Changing a minibinder against a thioredoxin-like fold protein

The target is a thioredoxin-like fold domain-containing protein from Candidatus Saccharibacteria bacterium.

Target sequence: MKVIMLYRPDSEFARSSEQFVREFERRTGKAVEKINIDSPRGIELAQLYGVMSHPAFVATSDDGQFQKMWSGHPLPLIDELNAYADNKR

Starting binder sequence: MSKKEQIKKLKSLVKLRRKLLKGEPSKEEKKLLRIIIRNAKNPEYRENMGFPPAEQMKGIIKGADSEDDEEIVELAKELLRLAEEYIKENQ

Predicted structure:
């Protein structure tokens, strides 16, 4: 199970989004991949999972099976996101 | 989530799949098509994307775990056609 964050690094939300990921990683020891939503890979993932607003968090299995999405504000709770980050269901 | 937002998500996915099915997909593009088709079995994914009801997608869902790349490509073409019809009927 993995979590990705699609966000725009130049946006007014970038600093808070990055701080959230740092705090999540610090508390849980688990990683969140930060992806620029305007990059070629970010555009592809947004189309694949139907991401219409940023920042967004998408939880998937390792083979890309959709589990859950949190898009826009408010950002997810750390404990909620942690349930999806590194566990097999 | 509004019907309008669901249709926008589905249009976005249709755009990705049209690009992937424009010609003969590469091995990497087939991997992505496989991810899309496998996700079609997942009711959370269907609801998130605004797909048609599962009854309209039975053939795609039944074949979603196929290891035959040619079958996955044909299912992706069928899903694209169904999604386009659903968008047309609901906008």
């Amino acid at each position: 199970m993995k979590v990705i964050m699609l966000y725009r690094p130049d946006s007014e939300f970038a600093r808070s989004s990055e701080q959230f990921v740092r705090e999540f990683e610090r508390r849980t020891g688990k990683a969140v991949e930060k992806i620029n939503i305007d990059s070629p890979r970010g555009i592809e993932l947004a189309q694949l999972y139907g991401v219409m607003s940023h920042p967004a968090f998408v939880a998937t299995s390792d083979d890309g099976q959709f589990q859950k999405m949190w898009s826009g504000h408010p950002l997810p709770l750390i404990d909620e996101l942690n349930a999806y980050a590194d566990n097999k269901r | 989530m509004s019907k309008k937002e669901q249709i926008k998500k589905l249009k976005s996915l249709v755009k990705l799949r049209r690009k992937l099915l424009k010609g003969e997909p590469s091995k990497e593009e087939k991997k992505l098509l496989r991810i899309i088709i496998r996700n079609a079995k997942n009711p959370e994914y269907r609801e998130n994307m605004g797909f048609p009801p599962a009854e309209q997608m039975k053939g795609i869902i039944k074949g979603a775990d196929s290891e035959d790349d040619e079958e996955i490509v044909e299912l992706a073409k069928e899903l694209l056609r169904l999604a386009e019809e659903y968008i047309k009927e609901n906008q």

All structures here are computed models, and all binding outcomes are predictions drawn from them rather than measurements.

1. The first mutant has aspartate in place of Glu29, a residue in the binder's helix 2 with no steady target contact. Does this change strengthen the binder's hold? Result: No, predicted binding gets weaker, and the starting design stays. The shorter acid makes no steady contact either. Some packing shifts in helix 3, but the contacts offer no clear explanation.

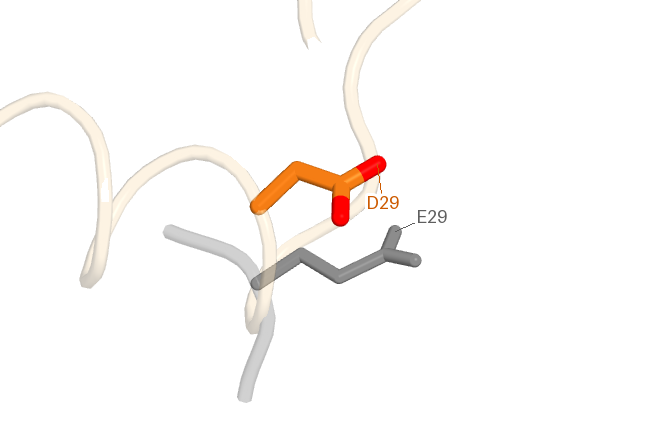
Aspartate in place of Glu29, with no target residue near enough to draw; close-ups show old side chains in gray, new ones in orange and target residues in blue. Only one of the repeated predictions is pictured each time, with dashes for its possible hydrogen bonds; the text follows the consensus of the predictions, so the two can differ.

2. Helix 2 takes valine in place of Ile36, which rests on target Leu48, and leucine in place of Asn39, which hydrogen-bonds with target Gly64, Gln65 and Phe66. How would this alter the interaction? Result: It would weaken it greatly, by prediction. The mutant cannot be placed reliably on the target. Leucine's side chain cannot form asparagine's hydrogen bonds, a plausible cause, though the smaller valine may contribute.

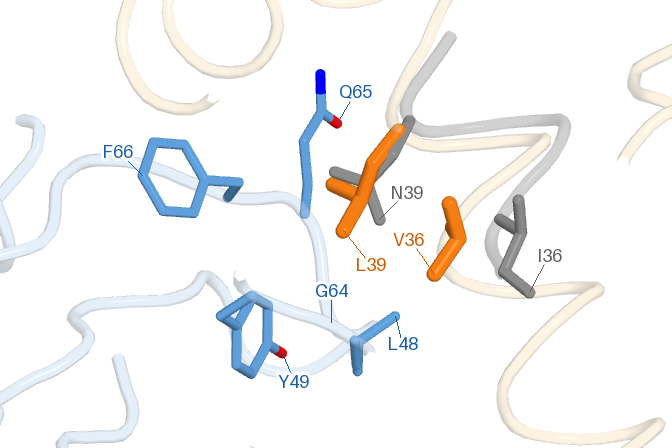
Leucine in place of Asn39 and valine in place of Ile36, with target Leu48, Tyr49, Gly64, Gln65 and Phe66.

3. This mutant has phenylalanine in place of Ile35, which touches target Leu48 and Gly64 from helix 2, and aspartate in place of binder Glu44, which touches target Phe66 from helix 3. Is it affinity-enhancing, affinity-reducing or neutral? Result: Strongly affinity-reducing, as modelled. Asp44 keeps its contact and Phe35 lies against target Leu48 and Tyr49, but binder Asn39 loses its hydrogen bond to target Gly64. The larger ring may disturb that neighbouring anchor.

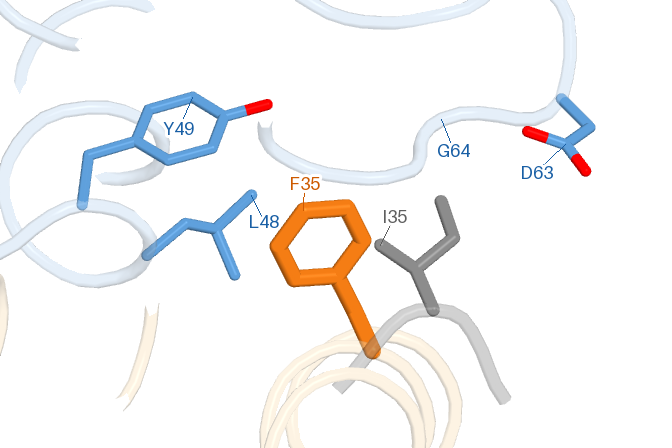
Phenylalanine in place of Ile35, with target Leu48, Tyr49, Asp63 and Gly64.

4. The binder receives glutamate in place of Arg38, which grazes target Gln65 from helix 2, and tyrosine in place of Asn42, a loop residue hydrogen-bonded to the backbone of target Phe66. Does it bind more tightly than the best design so far? Result: No, it is predicted to bind far less tightly. No dependable arrangement emerges. Losing the small amide could matter, as could putting an acid near target Asp63.

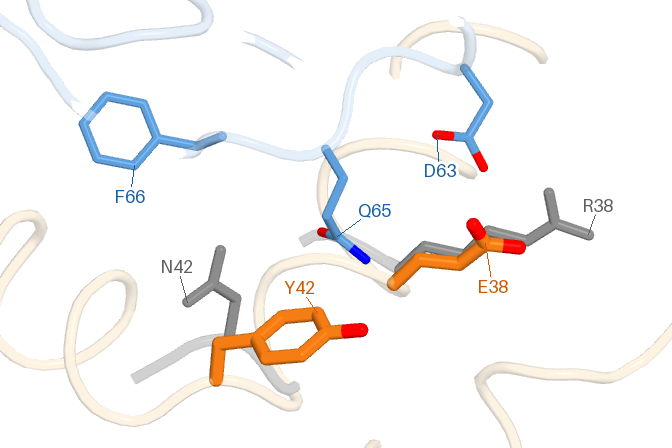
Tyrosine in place of Asn42 and glutamate in place of Arg38, laid onto the earlier design's pose beside target Asp63, Gln65 and Phe66.

5. Helix 1 takes glutamate in place of Lys8, which brushes target Met52, and methionine in place of Lys9, which lies against target Gly50 and Met52. Helix 4 takes tyrosine in place of Glu55, which has no steady contact. Is the mutant expected to keep, gain or lose binding? Result: Likely to lose a great deal. Met9 preserves the packing, while Glu8 and Tyr55 find no steady partner. Binder Asn39 and Asn48 lose hydrogen bonds to target Gly64 and Tyr49, respectively, which may explain the loss, though no single change can be blamed.

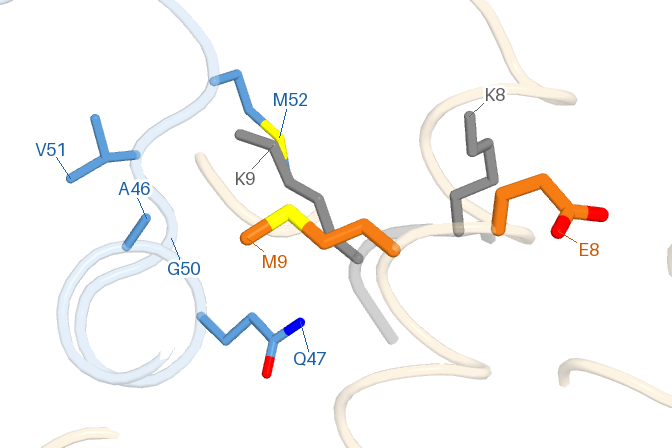
Methionine in place of Lys9 and glutamate in place of Lys8, with the old binder laid onto the new pose near target Gln47, Gly50 and Met52.

6. Next come tyrosine in place of binder Lys8, at the edge of target Met52, and tyrosine in place of binder Ile35, against target Leu48 and Gly64. Do they strengthen the hold? Result: No, predicted binding gets much weaker. Tyr8 settles on target Met52, and Tyr35 meets target Leu48 and Tyr49 and hydrogen-bonds to Gly64. Yet binder Asn39 loses its bonds to the backbone of target Gly64 and Phe66. As in mutant 3, a ring at position 35 seems to cost more than it adds.

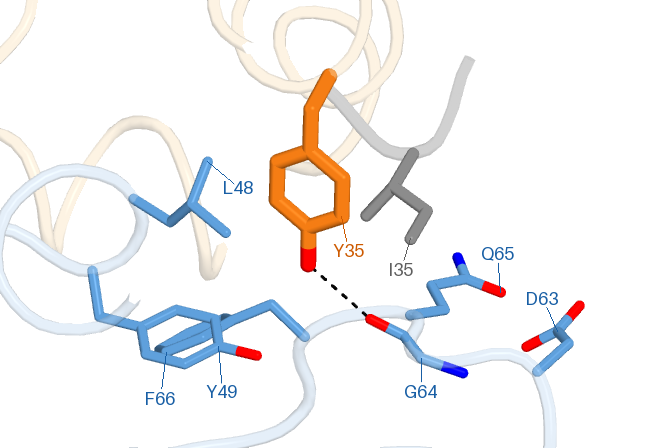
Tyrosine in place of Ile35, with target Leu48, Tyr49, Gly64 and Phe66.

7. The binder gets serine in place of Leu13, which skims target Gln47 and Leu48 from helix 1, and glutamine in place of Asn39, the partner of target Gly64 through Phe66. Helix 3 gets isoleucine in place of Tyr45, which hydrogen-bonds to the backbone of target Leu48 and touches Tyr49 and Phe66. How would the interaction respond? Result: It would weaken sharply in the model, with no trustworthy placement. Glutamine may be too long for asparagine's bonds, and isoleucine lacks tyrosine's ring and hydroxyl, but the three effects cannot be separated.

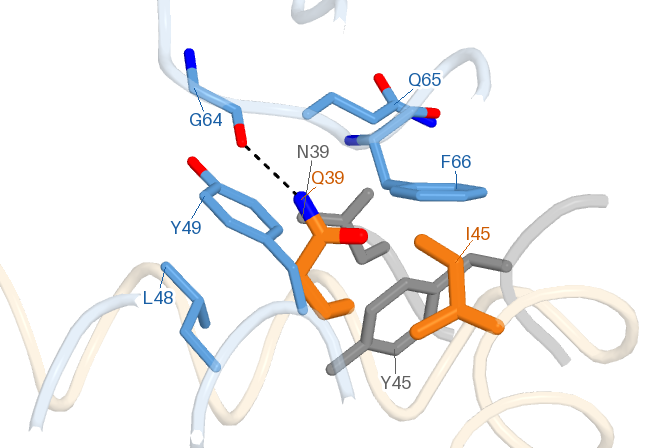
Glutamine in place of Asn39 and isoleucine in place of Tyr45, with target Leu48, Tyr49, Gly64, Gln65 and Phe66.

8. This mutant has asparagine in place of Ile35, which contacts target Leu48 and Gly64, and proline in place of Asn48, a helix 3 residue that bonds to the backbone of target Tyr49 and touches Phe66. Does it enhance affinity, reduce it or leave it alone? Result: It greatly reduces predicted affinity, and the binder's position becomes uncertain. Proline probably strains the helix, while a polar residue at 35 may suit the greasy target Leu48 poorly.

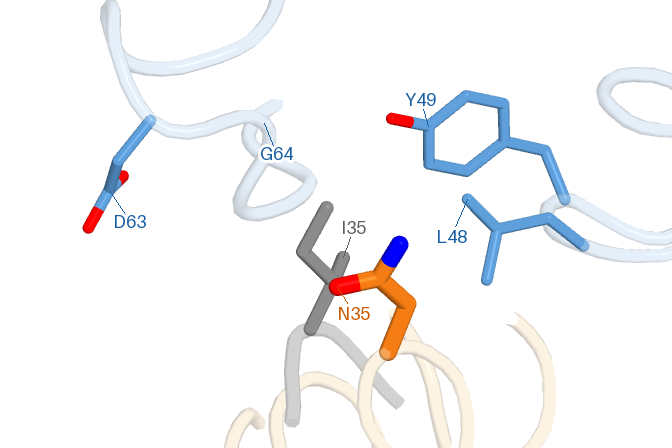
Asparagine in place of Ile35, with target Leu48, Tyr49, Asp63 and Gly64.

9. Helix 1 takes methionine in place of Lys15, which grazes target Gln47. Helix 2 takes glutamine in place of Leu32, which leans on target Glu44, and leucine in place of Arg38, which brushes target Gln65. Is binding tighter? Result: No, it is computed to be much looser. Gln32 hydrogen-bonds to target Glu44 and Leu38 rests on target Gln65, while Met15 has no steady partner. Binder Ile35 and Asn39 lose their packing and hydrogen bond, respectively, to target Gly64, perhaps outweighing those gains.

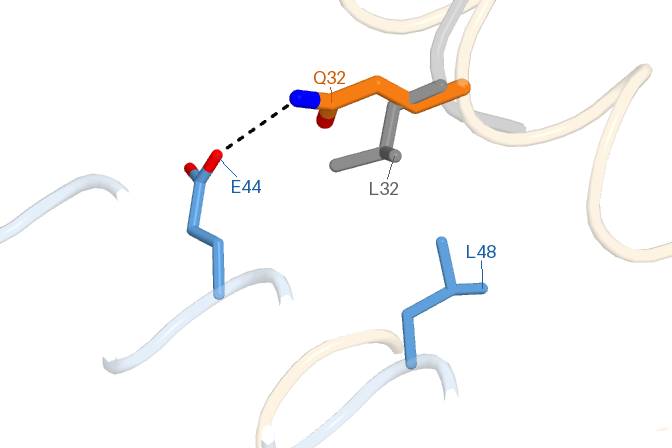
Glutamine in place of Leu32, with target Glu44 and Leu48.

10. Helix 1 now has glycine in place of Leu13 and arginine in place of Lys15. Both old residues lightly touch target Gln47, and the leucine also skims target Leu48. Should we expect binding to be kept, gained or lost? Result: Likely lost, by a wide margin. The model finds no convincing pose. Glycine tends to loosen helices, so Leu13 may matter more as structural support than its slight contacts suggest.

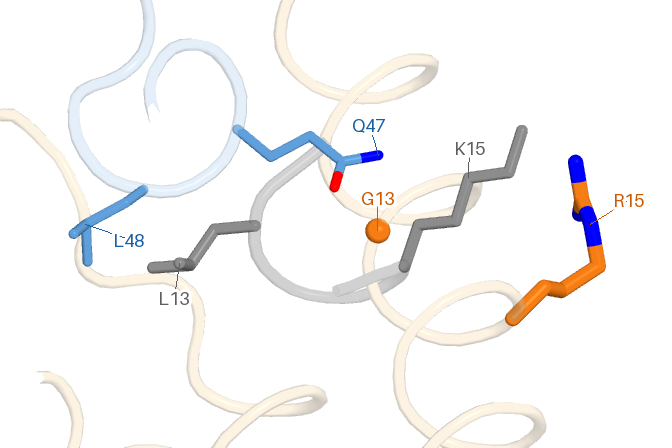
Glycine in place of Leu13 and arginine in place of Lys15, laid onto the earlier design's pose beside target Gln47 and Leu48.

11. The binder takes serine in place of Lys8, which grazes target Met52, leucine in place of Ile36, which sits on target Leu48, and aspartate in place of Asn42, which bonds to the backbone of target Phe66. Does this strengthen its hold? Result: No, predicted binding weakens, and the starting design remains the best design so far. Ser8 and Leu36 keep similar contacts, but Asp42 only brushes target Gln65 and Phe66. Aspartate lacks the amide's hydrogen-bond donor, a likely reason the bond disappears.

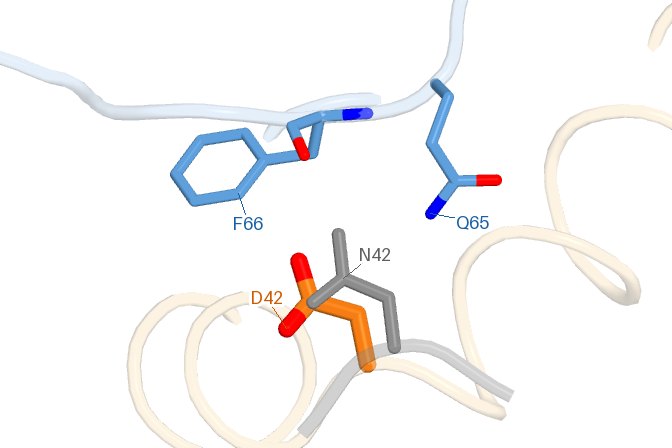
Aspartate in place of Asn42, with target Gln65 and Phe66.

12. This mutant has phenylalanine in place of Leu16, which meets target Gln47 and Leu48 from helix 1, and proline in place of Gly59, a helix 4 residue without steady target contact. How would the interaction change? Result: It would strengthen, by prediction, and both changes are carried forward. Phe16 lies against target Gln47, and binder Arg38 gains a salt bridge with target Asp63, although binder Asn48 lets go of target Tyr49 and Phe66. The binder may sit a little differently, and either change could be responsible.

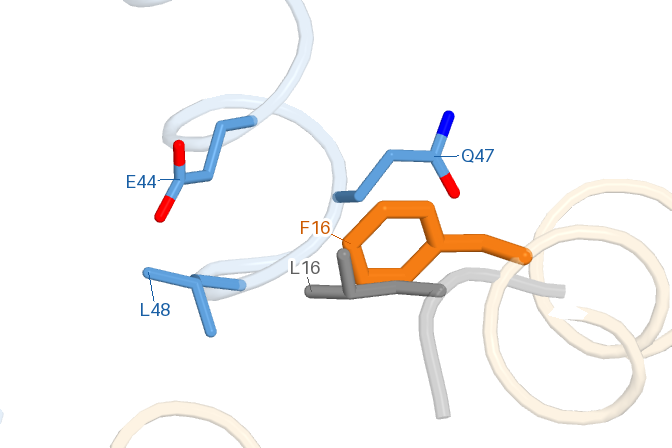
Phenylalanine in place of Leu16, with target Glu44, Gln47 and Leu48.

13. Helix 3 takes serine in place of Asn48, which now rests on target Met69. Is this change affinity-enhancing, affinity-reducing or neutral? Result: About neutral, as modelled, and it is not kept. Ser48 hydrogen-bonds to the backbone of target Tyr49 and touches Phe66, while binder Glu44 loses a salt bridge with target Lys68. A small polar side chain seems to fit here, with gains and losses perhaps cancelling.

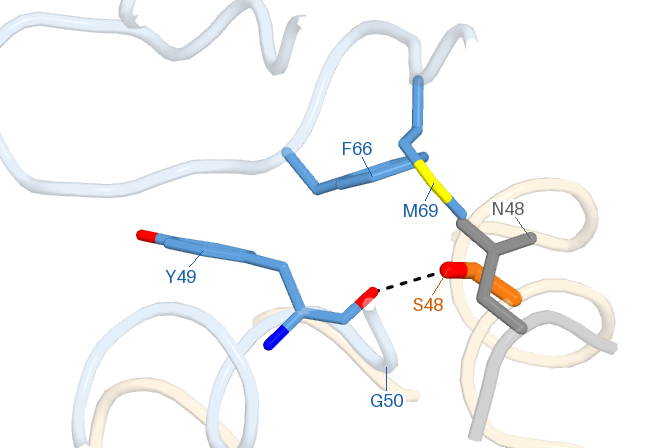
Serine in place of Asn48, with target Tyr49, Gly50, Phe66 and Met69.

14. Helix 1 receives aspartate in place of Ser12, which grazes target Gln47, leucine in place of Phe16, which presses on that same residue, and arginine in place of Lys19, which has no steady contact. Does this mutant bind more tightly than the best design so far? Result: Yes, it is predicted to bind more tightly, and all three changes are kept. Asp12 meets target Gln47, the restored Leu16 reaches target Gln47 and Leu48, and Arg19 shows no steady contact in this model. Binder Asn48 regains its bond to target Tyr49. A closer fit along helix 1 is plausible, though no change is tested alone.

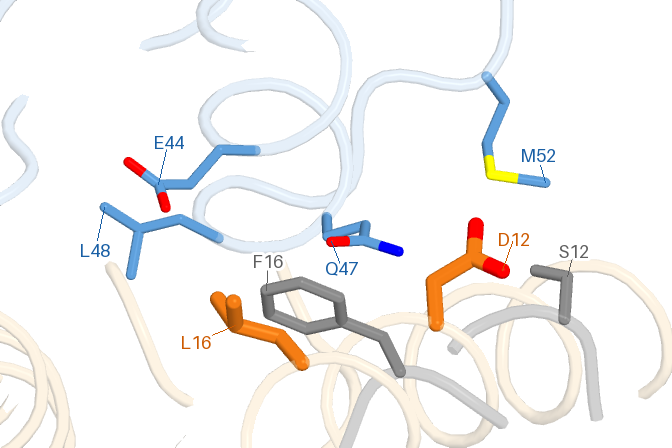
Leucine in place of Phe16 and aspartate in place of Ser12, with target Glu44, Gln47, Leu48 and Met52.

15. The binder gets serine in place of Lys15, which skims target Gln47, and tyrosine in place of Asn48, which bonds to target Tyr49 and touches Phe66. Is it expected to keep, gain or lose binding? Result: Likely to lose heavily. Ser15 keeps the light contact. Tyr48 bonds instead to the backbone of target Gly50 and spreads over Phe66 and Met69, while binder Glu44 and Tyr45 lose packing against target Phe66 and Tyr49, respectively. The ring may crowd its neighbours where serine does not.

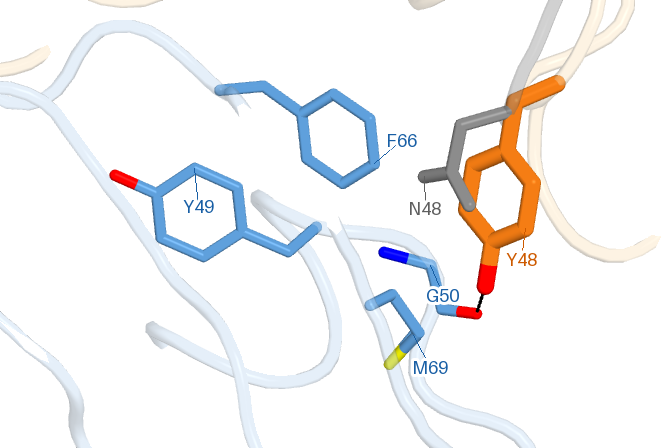
Tyrosine in place of Asn48, with target Tyr49, Gly50, Phe66 and Met69.

16. A binder loop takes leucine in place of Phe51, which makes no steady target contact. Does this strengthen the hold? Result: Yes, predicted binding strengthens, and the change is carried forward. Leu51 has no steady contact either, so the interface does not explain the gain. The smaller side chain might help the binder's own packing.

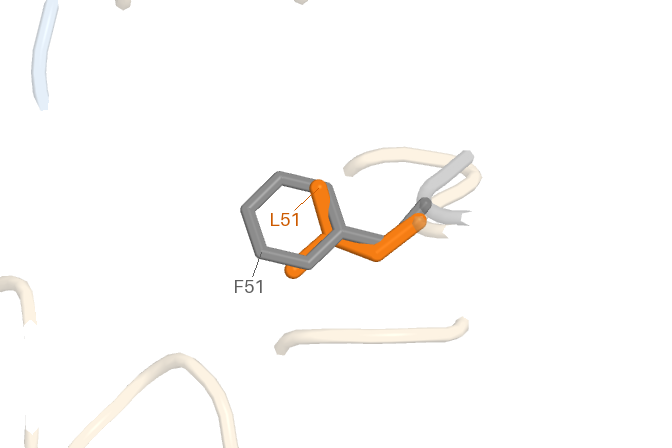
Leucine in place of Phe51, with no target residue near enough to draw.

17. This mutant has leucine in place of Lys9, which lies on target Gly50 and Met52, proline in place of Leu32, which leans on target Glu44, and leucine in place of Arg38, which brushes target Gln65. How would the interaction change? Result: It would weaken greatly, by prediction, so the changes are dropped. Leu9 and Pro32 keep those contacts, and Leu38 engages target Asp63 and Gln65. However, binder Asn39 loses its bond to target Gly64, binder Asp12 leaves target Gln47, and binder Arg19 loses a salt bridge with target Glu44. Proline may distort helix 2, though either leucine could share the blame.

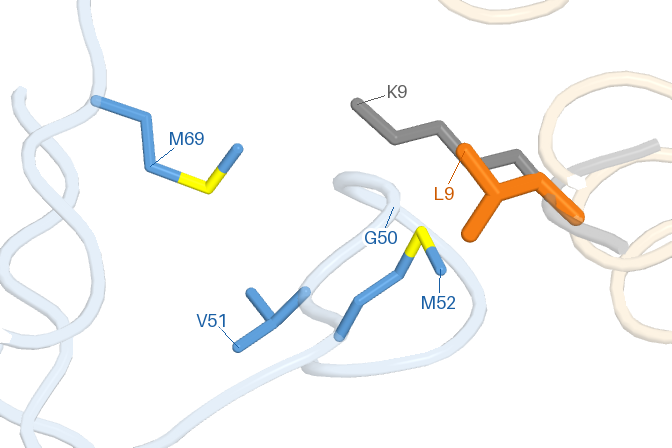
Leucine in place of Lys9, with target Gly50, Val51, Met52 and Met69.

The best design overall is mutant 16: MSKKEQIKKLKDLVKLRRRLLKGEPSKEEKKLLRIIIRNAKNPEYRENMGLPPAEQMKPIIKGADSEDDEEIVELAKELLRLAEEYIKENQ

It is predicted to bind far better than the start, with a confidently modelled interface. It carries aspartate in place of Ser12, arginine in place of Lys19, leucine in place of Phe51 and proline in place of Gly59.

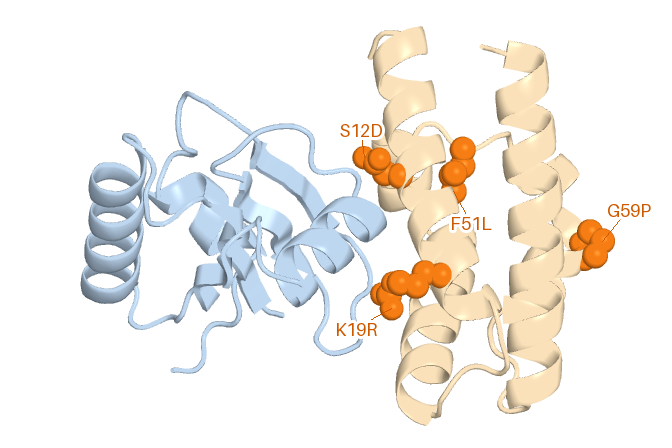
The final complex, with the target in pale blue, the binder in pale orange and side chains that differ from the start as orange spheres.

The predictions favor a binder that hydrogen-bonds to this target's exposed backbone. Small amides suit binder position 39, facing target Gly64 through Phe66, and position 42, facing target Phe66. Binder Tyr45 bonds to target Leu48 while lying against Tyr49 and Phe66, and a small polar residue at 48, asparagine or serine, reaches target Tyr49.

Around these bonds, the models favor moderately sized nonpolar side chains: binder Leu16 on target Gln47 and Leu48, Leu32 on target Glu44, Ile35 on target Gly64, and Met49 on target Tyr49 and Gly50. Binder Lys8 and Lys9 cover target Met52, Asp12 meets target Gln47, and in the final model Arg19 pairs with target Glu44. Away from the interface, leucine is favored over phenylalanine at binder position 51.

Judging from mutants with several changes at once, the predictions disfavor rings at binder positions 35 and 48, replacing Asn39 or Asn42, and glycine or proline within the contacting helices. Above all, they favor preserving the bonds of binder Asn39 over adding new contacts nearby.